User: The target is a polymerase nucleotidyl transferase domain-containing protein from unclassified Candidatus Micrarchaeota.

Target sequence: MVSEQDWKTARRFKAGLSKRITVAKLILFGSRARGEGTGDSDFDWIVVSPSFKGIEWHERALKKKVFDAWNAVAPADFICYTPNEFDDCSKRVSIVKKAL

Starting minibinder: MNFFMRFRMEKDEKGKISLRAEIYIYGKPVLRLEVKPGKVIIRKKGYVKDFTDDEKKIYEKAKKEMEKFAKLALKLLQ

Predicted starting complex, target first:
């Protein structure tokens, strides 16, 4: 179960992302999404946006607004997919999701 | 999709930003890069030497992406 503080952190991240890209989905997965995270646990994010279409992999995470929106508030991993890429890979990702 | 990149952002023990990228080919992590101001560390998984010709082609494309990531990340961390 996602903690109240983690939910608040997720809302801030989504708001920051939305200022620069169209956020189709923002998905928390891993231990924090399962309610098994500690204060030191990583956040694990899938960011799904049509704004990544035509953007090479190395540029997606380094667009200032994904990292800037997160602002290193905790250790975090990101996978940045277009919607088509996410649909193609959804069977390979078994996750507990929180819609944001 | 032949490969994807998983990115990581965290602070190191000195409070400086560390950016990492990891390449996955067919769901397996094959290459990891860590970038700090002025420093790049690369680690390759041992099973890369056993890649088929098709996997080698994908790996070479992914390597180029990783090199571009390193260059851009170093610039961002100045």

Model: All structures and binding effects discussed here are computed rather than measured.

User: Assess whether the binder mutation Phe69Val damages binding to the target.

Model: It does; predicted binding suffers badly. Phe69, on the binder's second helix, rests against the target's His58 and Leu62. With valine, the design has no reliable bound pose, perhaps because the short side chain cannot fill the ring's space.

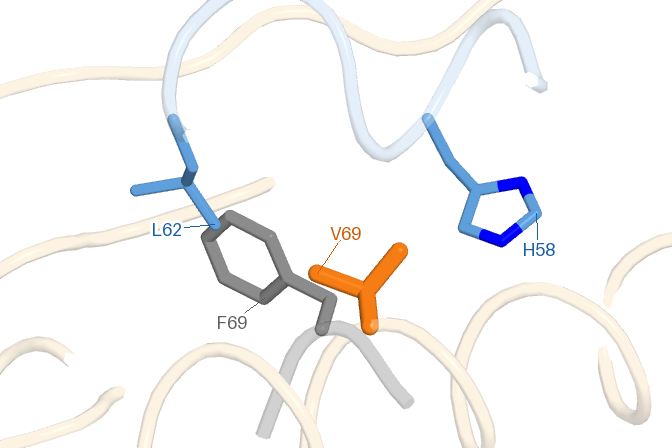
Phe69Val beside target His58 and Leu62, with the old side chain gray, the new one orange and target residues blue. These views use one predicted model apiece and draw its polar contacts as dashes; the discussion ignores those that don't recur across predictions.

User: Is the Met5Ala design a stronger or weaker binder than the running best?

Model: Much weaker, by prediction. Met5, on the binder's first strand, lies against target Trp57 and His58. Alanine gives no convincing complex, suggesting that a methyl group covers too little of those rings.

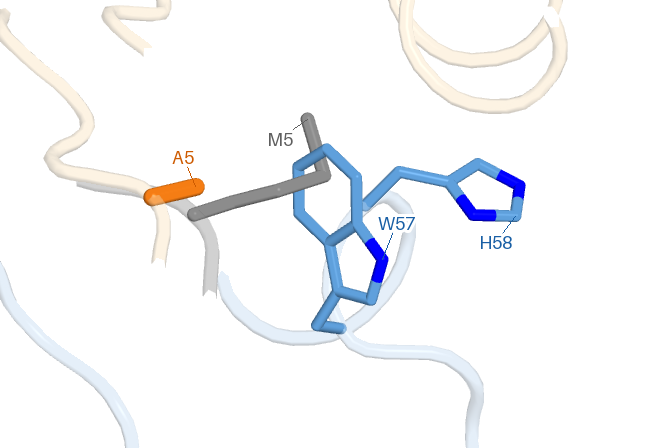
Met5Ala with target Trp57 and His58.

User: Are Arg6Phe and Arg8Tyr together bad news for binding?

Model: Yes, predicted binding falls sharply. Both first-strand arginines form salt bridges to the target, Arg6 with Asp44 and Asp77, and Arg8 with Asp42 and Asp77. The aromatic pair leaves the pose uncertain. Losing positive charge beside this acidic patch is the likely cause, though neither mutation is tested alone.

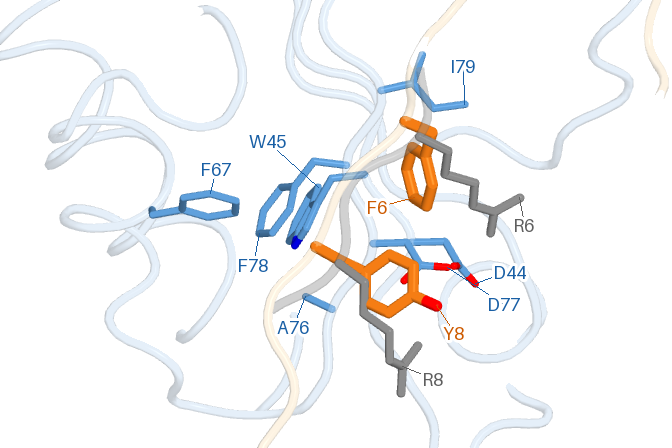
Arg6Phe and Arg8Tyr laid onto the earlier design's pose, near target Asp44, Asp77 and Ile79.

User: Is Glu65Lys an upgrade over the running best?

Model: No, it's a predicted downgrade. Glu65, on the second helix, hydrogen-bonds to target His58 and to the backbone of Trp57 and His58. It also sits near the like-charged target Glu56, so lysine might seem attractive, yet no dependable pose emerges. A positive charge may suit that backbone stretch poorly.

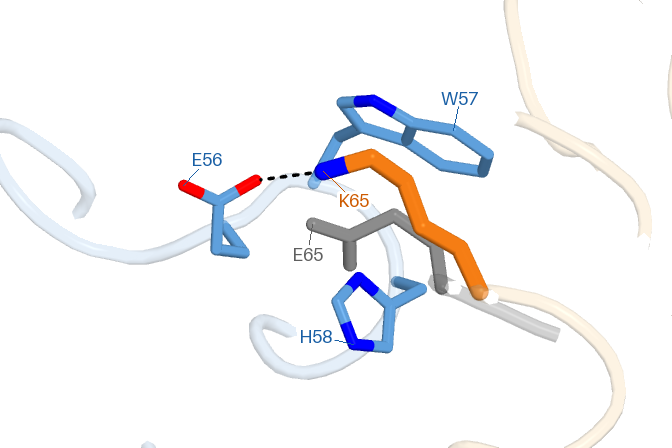
Glu65Lys with target Glu56, Trp57 and His58.

User: Is Phe7Lys with Phe69Leu likely to strengthen binding?

Model: No, the pair is expected to weaken it greatly. First-strand Phe7 touches target Ala61 and Phe67, and its backbone hydrogen-bonds to that of target Phe78. The design cannot be placed with confidence. A charge in that nonpolar site could be responsible, as could the loss of the binder's Phe69 ring from target His58 and Leu62.

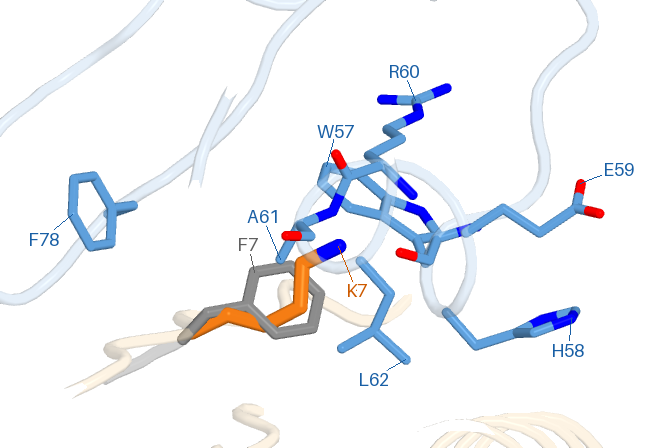
Phe7Lys overlaid on the earlier design's pose, near target His58, Ala61 and Phe78.

User: Could you say whether Met9Glu with Leu72Phe is a favourable change?

Model: No, it is computed to be strongly unfavourable. First-strand Met9 nestles against target Phe67 and Ala72, while the binder's Leu72, on the second helix, meets target Leu62. No trustworthy pose remains. Burying a carboxylate and crowding the helix contact are both plausible costs, and this design cannot separate them.

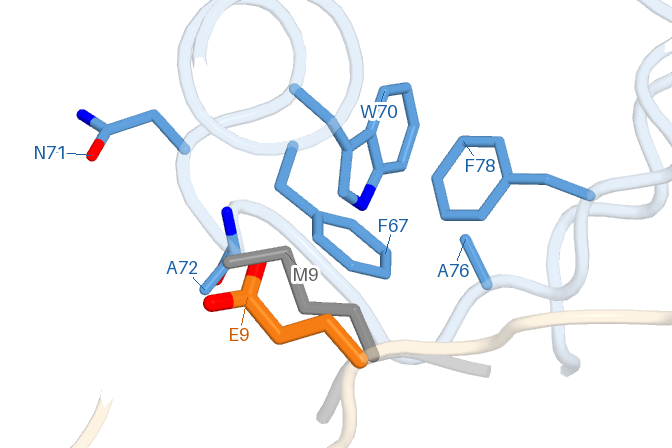
Met9Glu laid onto the earlier design's pose, near target Phe67, Trp70, Ala72 and Ala76.

User: Assess whether Glu65Asn with Phe69Leu damages binding.

Model: It does; modelled binding suffers. Asn65 touches target His58 but lacks the glutamate's hydrogen bonds, and Leu69 keeps target His58 while losing Leu62. At target Trp57, the binder's Ile23 gains contact and its Phe4 loses it. Either mutation could account for the decline, and the starting design remains the running best.

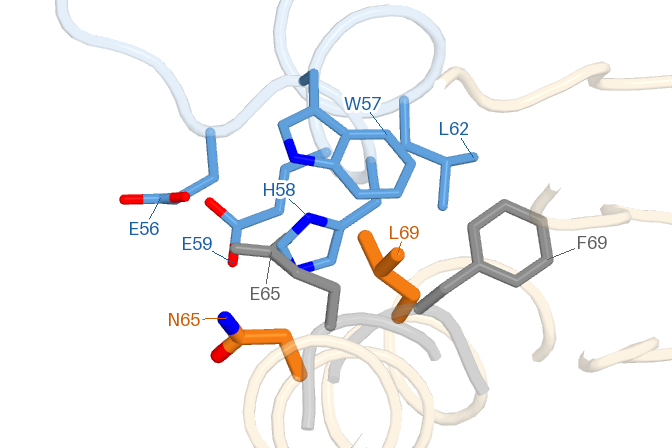
Glu65Asn and Phe69Leu with target Glu56, Trp57, His58 and Leu62.

User: Is the Glu10Ala design stronger or weaker than the running best?

Model: Stronger in the prediction, so Glu10Ala is carried forward. This first-strand position touches target Pro75 both before and after, but the binder's Arg20 gains a salt bridge to target Asp77. Removing a negative charge near the acidic patch may free that arginine, while alanine seems sufficient for the proline contact.

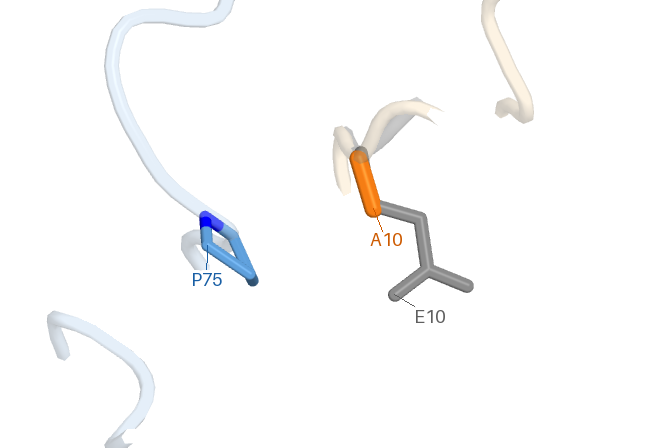
Glu10Ala with target Pro75.

User: Is Glu65Leu bad news for binding?

Model: No, the prediction is about neutral, and the running best keeps Glu65. Leucine gives up the hydrogen bonds to target Trp57 and His58 and simply leans on His58. That packing, plus relief from repulsion by target Glu56, may offset the loss, so those hydrogen bonds appear dispensable.

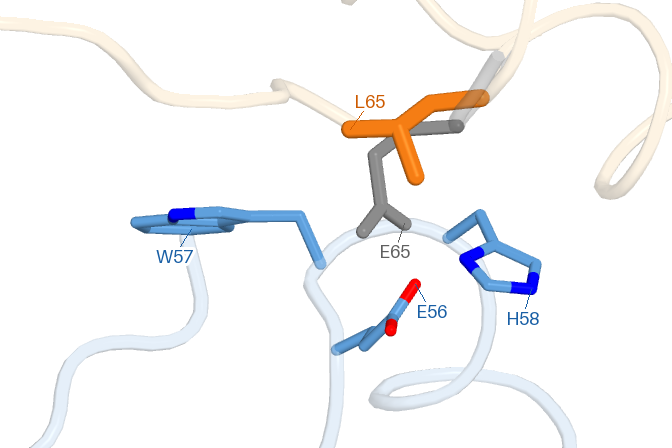
Glu65Leu with target Glu56, Trp57 and His58.

User: Is Lys68Glu an upgrade over the running best?

Model: No, it's a sideways move in computed binding and is not kept. This second-helix position loses its salt bridge to target Glu56 but still touches target His58. Since even reversing the charge makes little difference, that bridge probably contributes little.

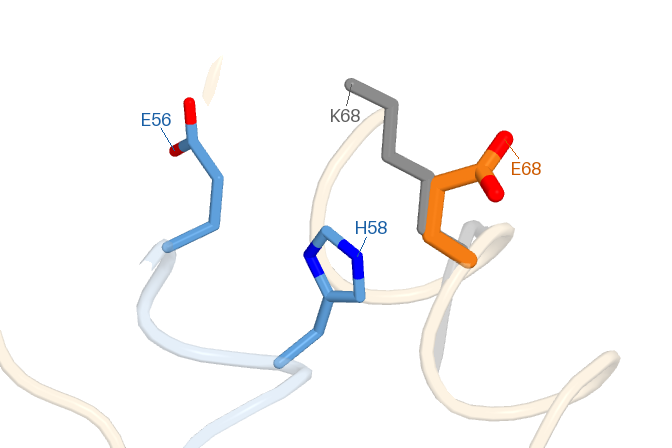
Lys68Glu with target Glu56 and His58.

User: Is Glu65Arg likely to strengthen binding?

Model: No, it is predicted to weaken it severely. Replacing the glutamate that hydrogen-bonds to target Trp57 and His58 leaves no credible pose. Lysine also fares poorly here while leucine is tolerated, which points to a long, positively charged side chain as the problem.

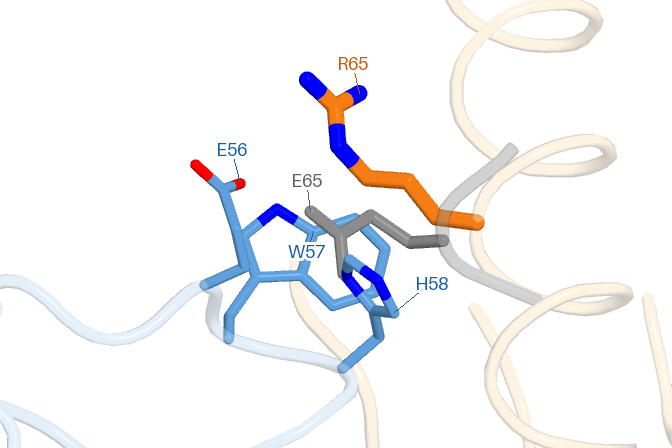
Glu65Arg with target Glu56, Trp57 and His58.

User: Could you say whether Met9Ile is a favourable change?

Model: Yes, it is predicted to be favourable, and it joins Ala10 in the running best. Isoleucine keeps the contact with target Phe67 and the backbone hydrogen bond to target Ala76, while trading target Ala72 for Trp70 and Phe78. Its branched shape suits a strand and may fit this aromatic cluster more snugly.

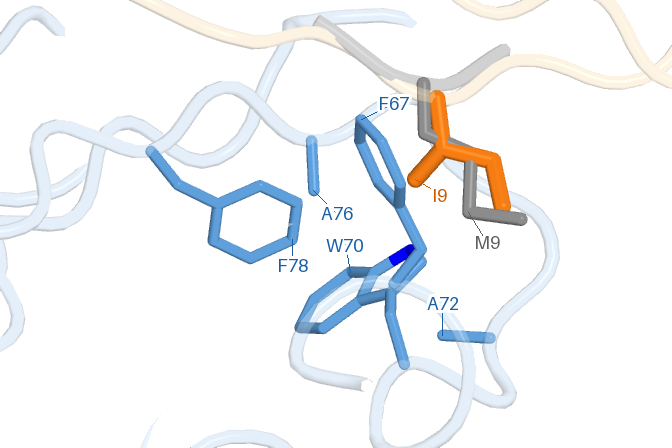
Met9Ile with target Phe67, Trp70, Ala72, Ala76 and Phe78.

User: Assess whether Met5Gln damages binding.

Model: It does; computed binding drops steeply. Without methionine against target Trp57 and His58, the pose is again unreliable. Glutamine is similar in length but polar, whereas alanine is nonpolar but short, so the site seems to need both reach and hydrophobicity.

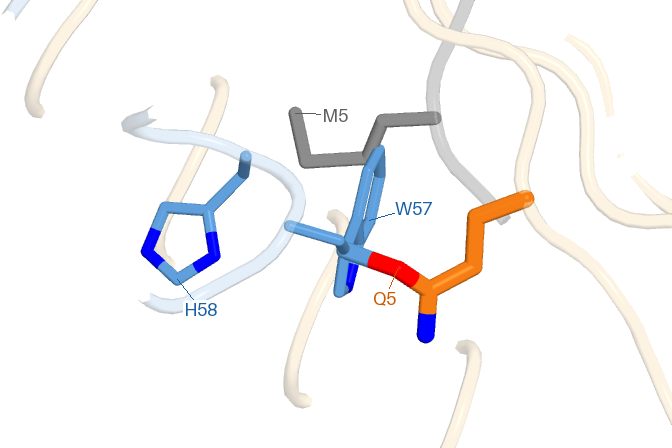
Met5Gln with target Trp57 and His58.

User: Is the Ala10Leu design stronger or weaker than the running best?

Model: Weaker, as modelled. Although larger than alanine, leucine only grazes target Pro75. Nearby, the binder's Arg6, Phe7 and Ile9 lose contact with target Phe29, Phe67 and Trp70, respectively, and gains elsewhere apparently don't compensate. The bulk may shift the strand, consistent with alanine also outdoing glutamate here.

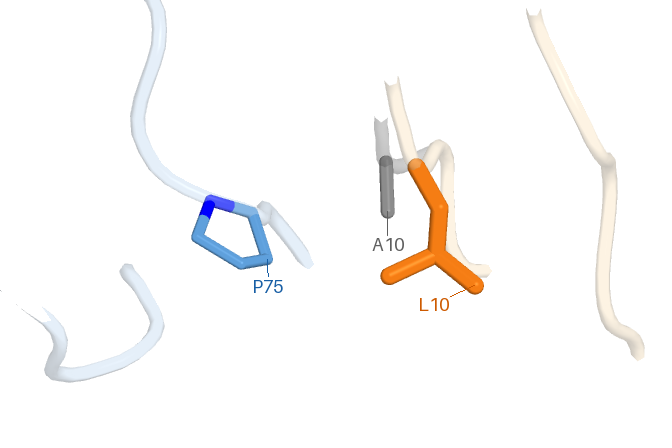
Ala10Leu with target Pro75.

User: Is Glu65Asp bad news for binding?

Model: No, good news: predicted binding rises, and Asp65 is carried forward. The shorter acid stays near target Glu56 and rests on His58 without the former hydrogen bonds. The binder's Lys61 takes over from its Lys68 in bridging to Glu56, and its Phe69 now reaches target Phe67. The contacts of Asp65 itself don't explain the gain, but the helix may settle better.

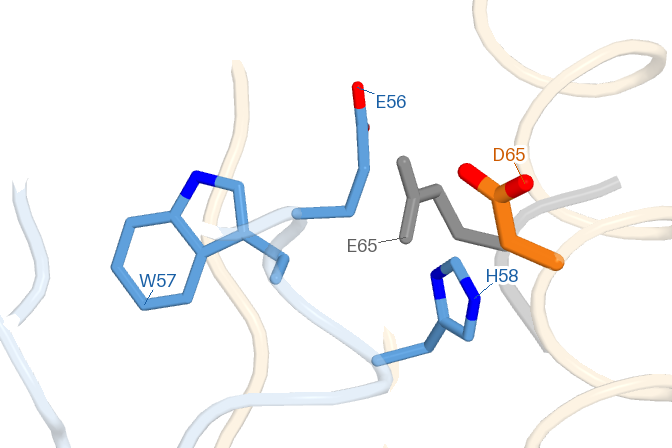
Glu65Asp with target Glu56, Trp57 and His58.

User: Is Phe4Val with Phe7His an upgrade over the running best?

Model: No, it's a large predicted downgrade. On the first strand, Val4 retains target Trp57 but loses Ile79. His7 keeps the backbone pairing and touches target Ala61 and Phe67, but no longer packs against His58, Phe78 or Cys80. Both mutations thin the nonpolar contact, so both may contribute.

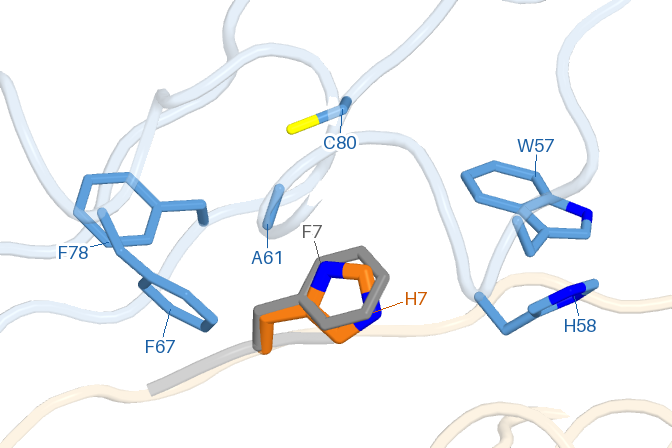
Phe7His with target His58, Ala61, Phe67, Phe78 and Cys80.

User: Is Phe7Gln alone likely to strengthen binding?

Model: No, expected binding is far weaker. Glutamine adds hydrogen bonds to the target backbone at Trp57, His58 and Ala61, but loses the ring's packing against His58, Phe78 and Cys80. The binder's Ile9 also parts from target Trp70 and Phe78. Extra hydrogen bonds apparently cannot replace a large hydrophobic ring here.

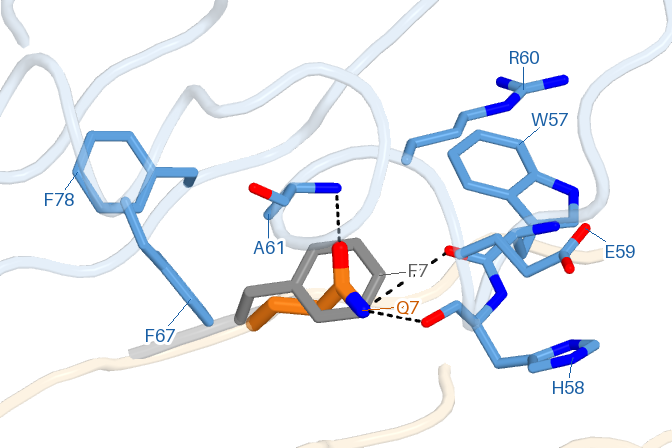
Phe7Gln with target Trp57, His58, Ala61, Phe67 and Phe78.

User: Could you say whether Ile9Met with Leu72Ala is a favourable change?

Model: Yes, it is computed to be favourable and becomes the running best. The restored Met9 keeps target Phe67 and Trp70 and exchanges target Phe78 for Ala72. The binder's new Ala72 only brushes target Leu62, where leucine makes fuller contact. These contacts don't readily explain the gain. Since isoleucine beats methionine in the earlier comparison, the preference at position 9 may depend on its surroundings, but neither mutation can take the credit alone.

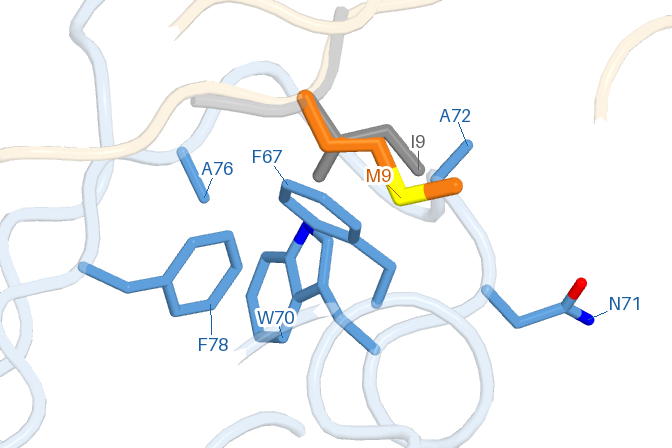
Ile9Met with target Phe67, Trp70, Ala72, Ala76 and Phe78.

User: Which design is best overall?

Model: That last one, which differs from the start by Glu10Ala, Glu65Asp and Leu72Ala. It is predicted to bind far better than the starting design, with a confidently modelled interface.

Final sequence: MNFFMRFRMAKDEKGKISLRAEIYIYGKPVLRLEVKPGKVIIRKKGYVKDFTDDEKKIYEKAKKDMEKFAKAALKLLQ

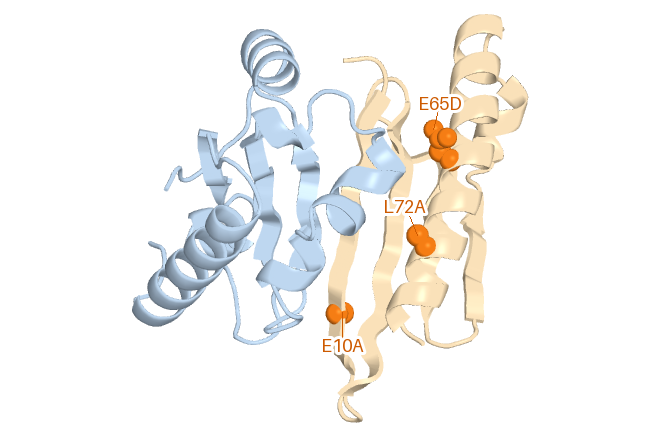
The whole final complex, with the target pale blue, the binder pale orange and side chains that differ from the start as orange spheres.

User: What does this target want from a binder?

Model: The predictions favour a strand whose backbone pairs with target Ala76 and Phe78 and presents substantial hydrophobic side chains. That means methionine at binder position 5 against target Trp57 and His58, phenylalanine at 7 against target Ala61, Phe67 and Phe78, and methionine or isoleucine at 9. The binder's Phe4, and its Arg6 and Arg8 facing the target's aspartates, also look worth keeping, though that evidence comes from paired mutations. Position 10 does best with a small, uncharged alanine.

On the binder's second helix, they favour phenylalanine at 69 and aspartate at 65, accept either charge at 68, and allow alanine at 72 alongside Met9. They argue against positive charge at 65, polar replacements at 5 or 7, short side chains at 5 or 69, and bulk at 10.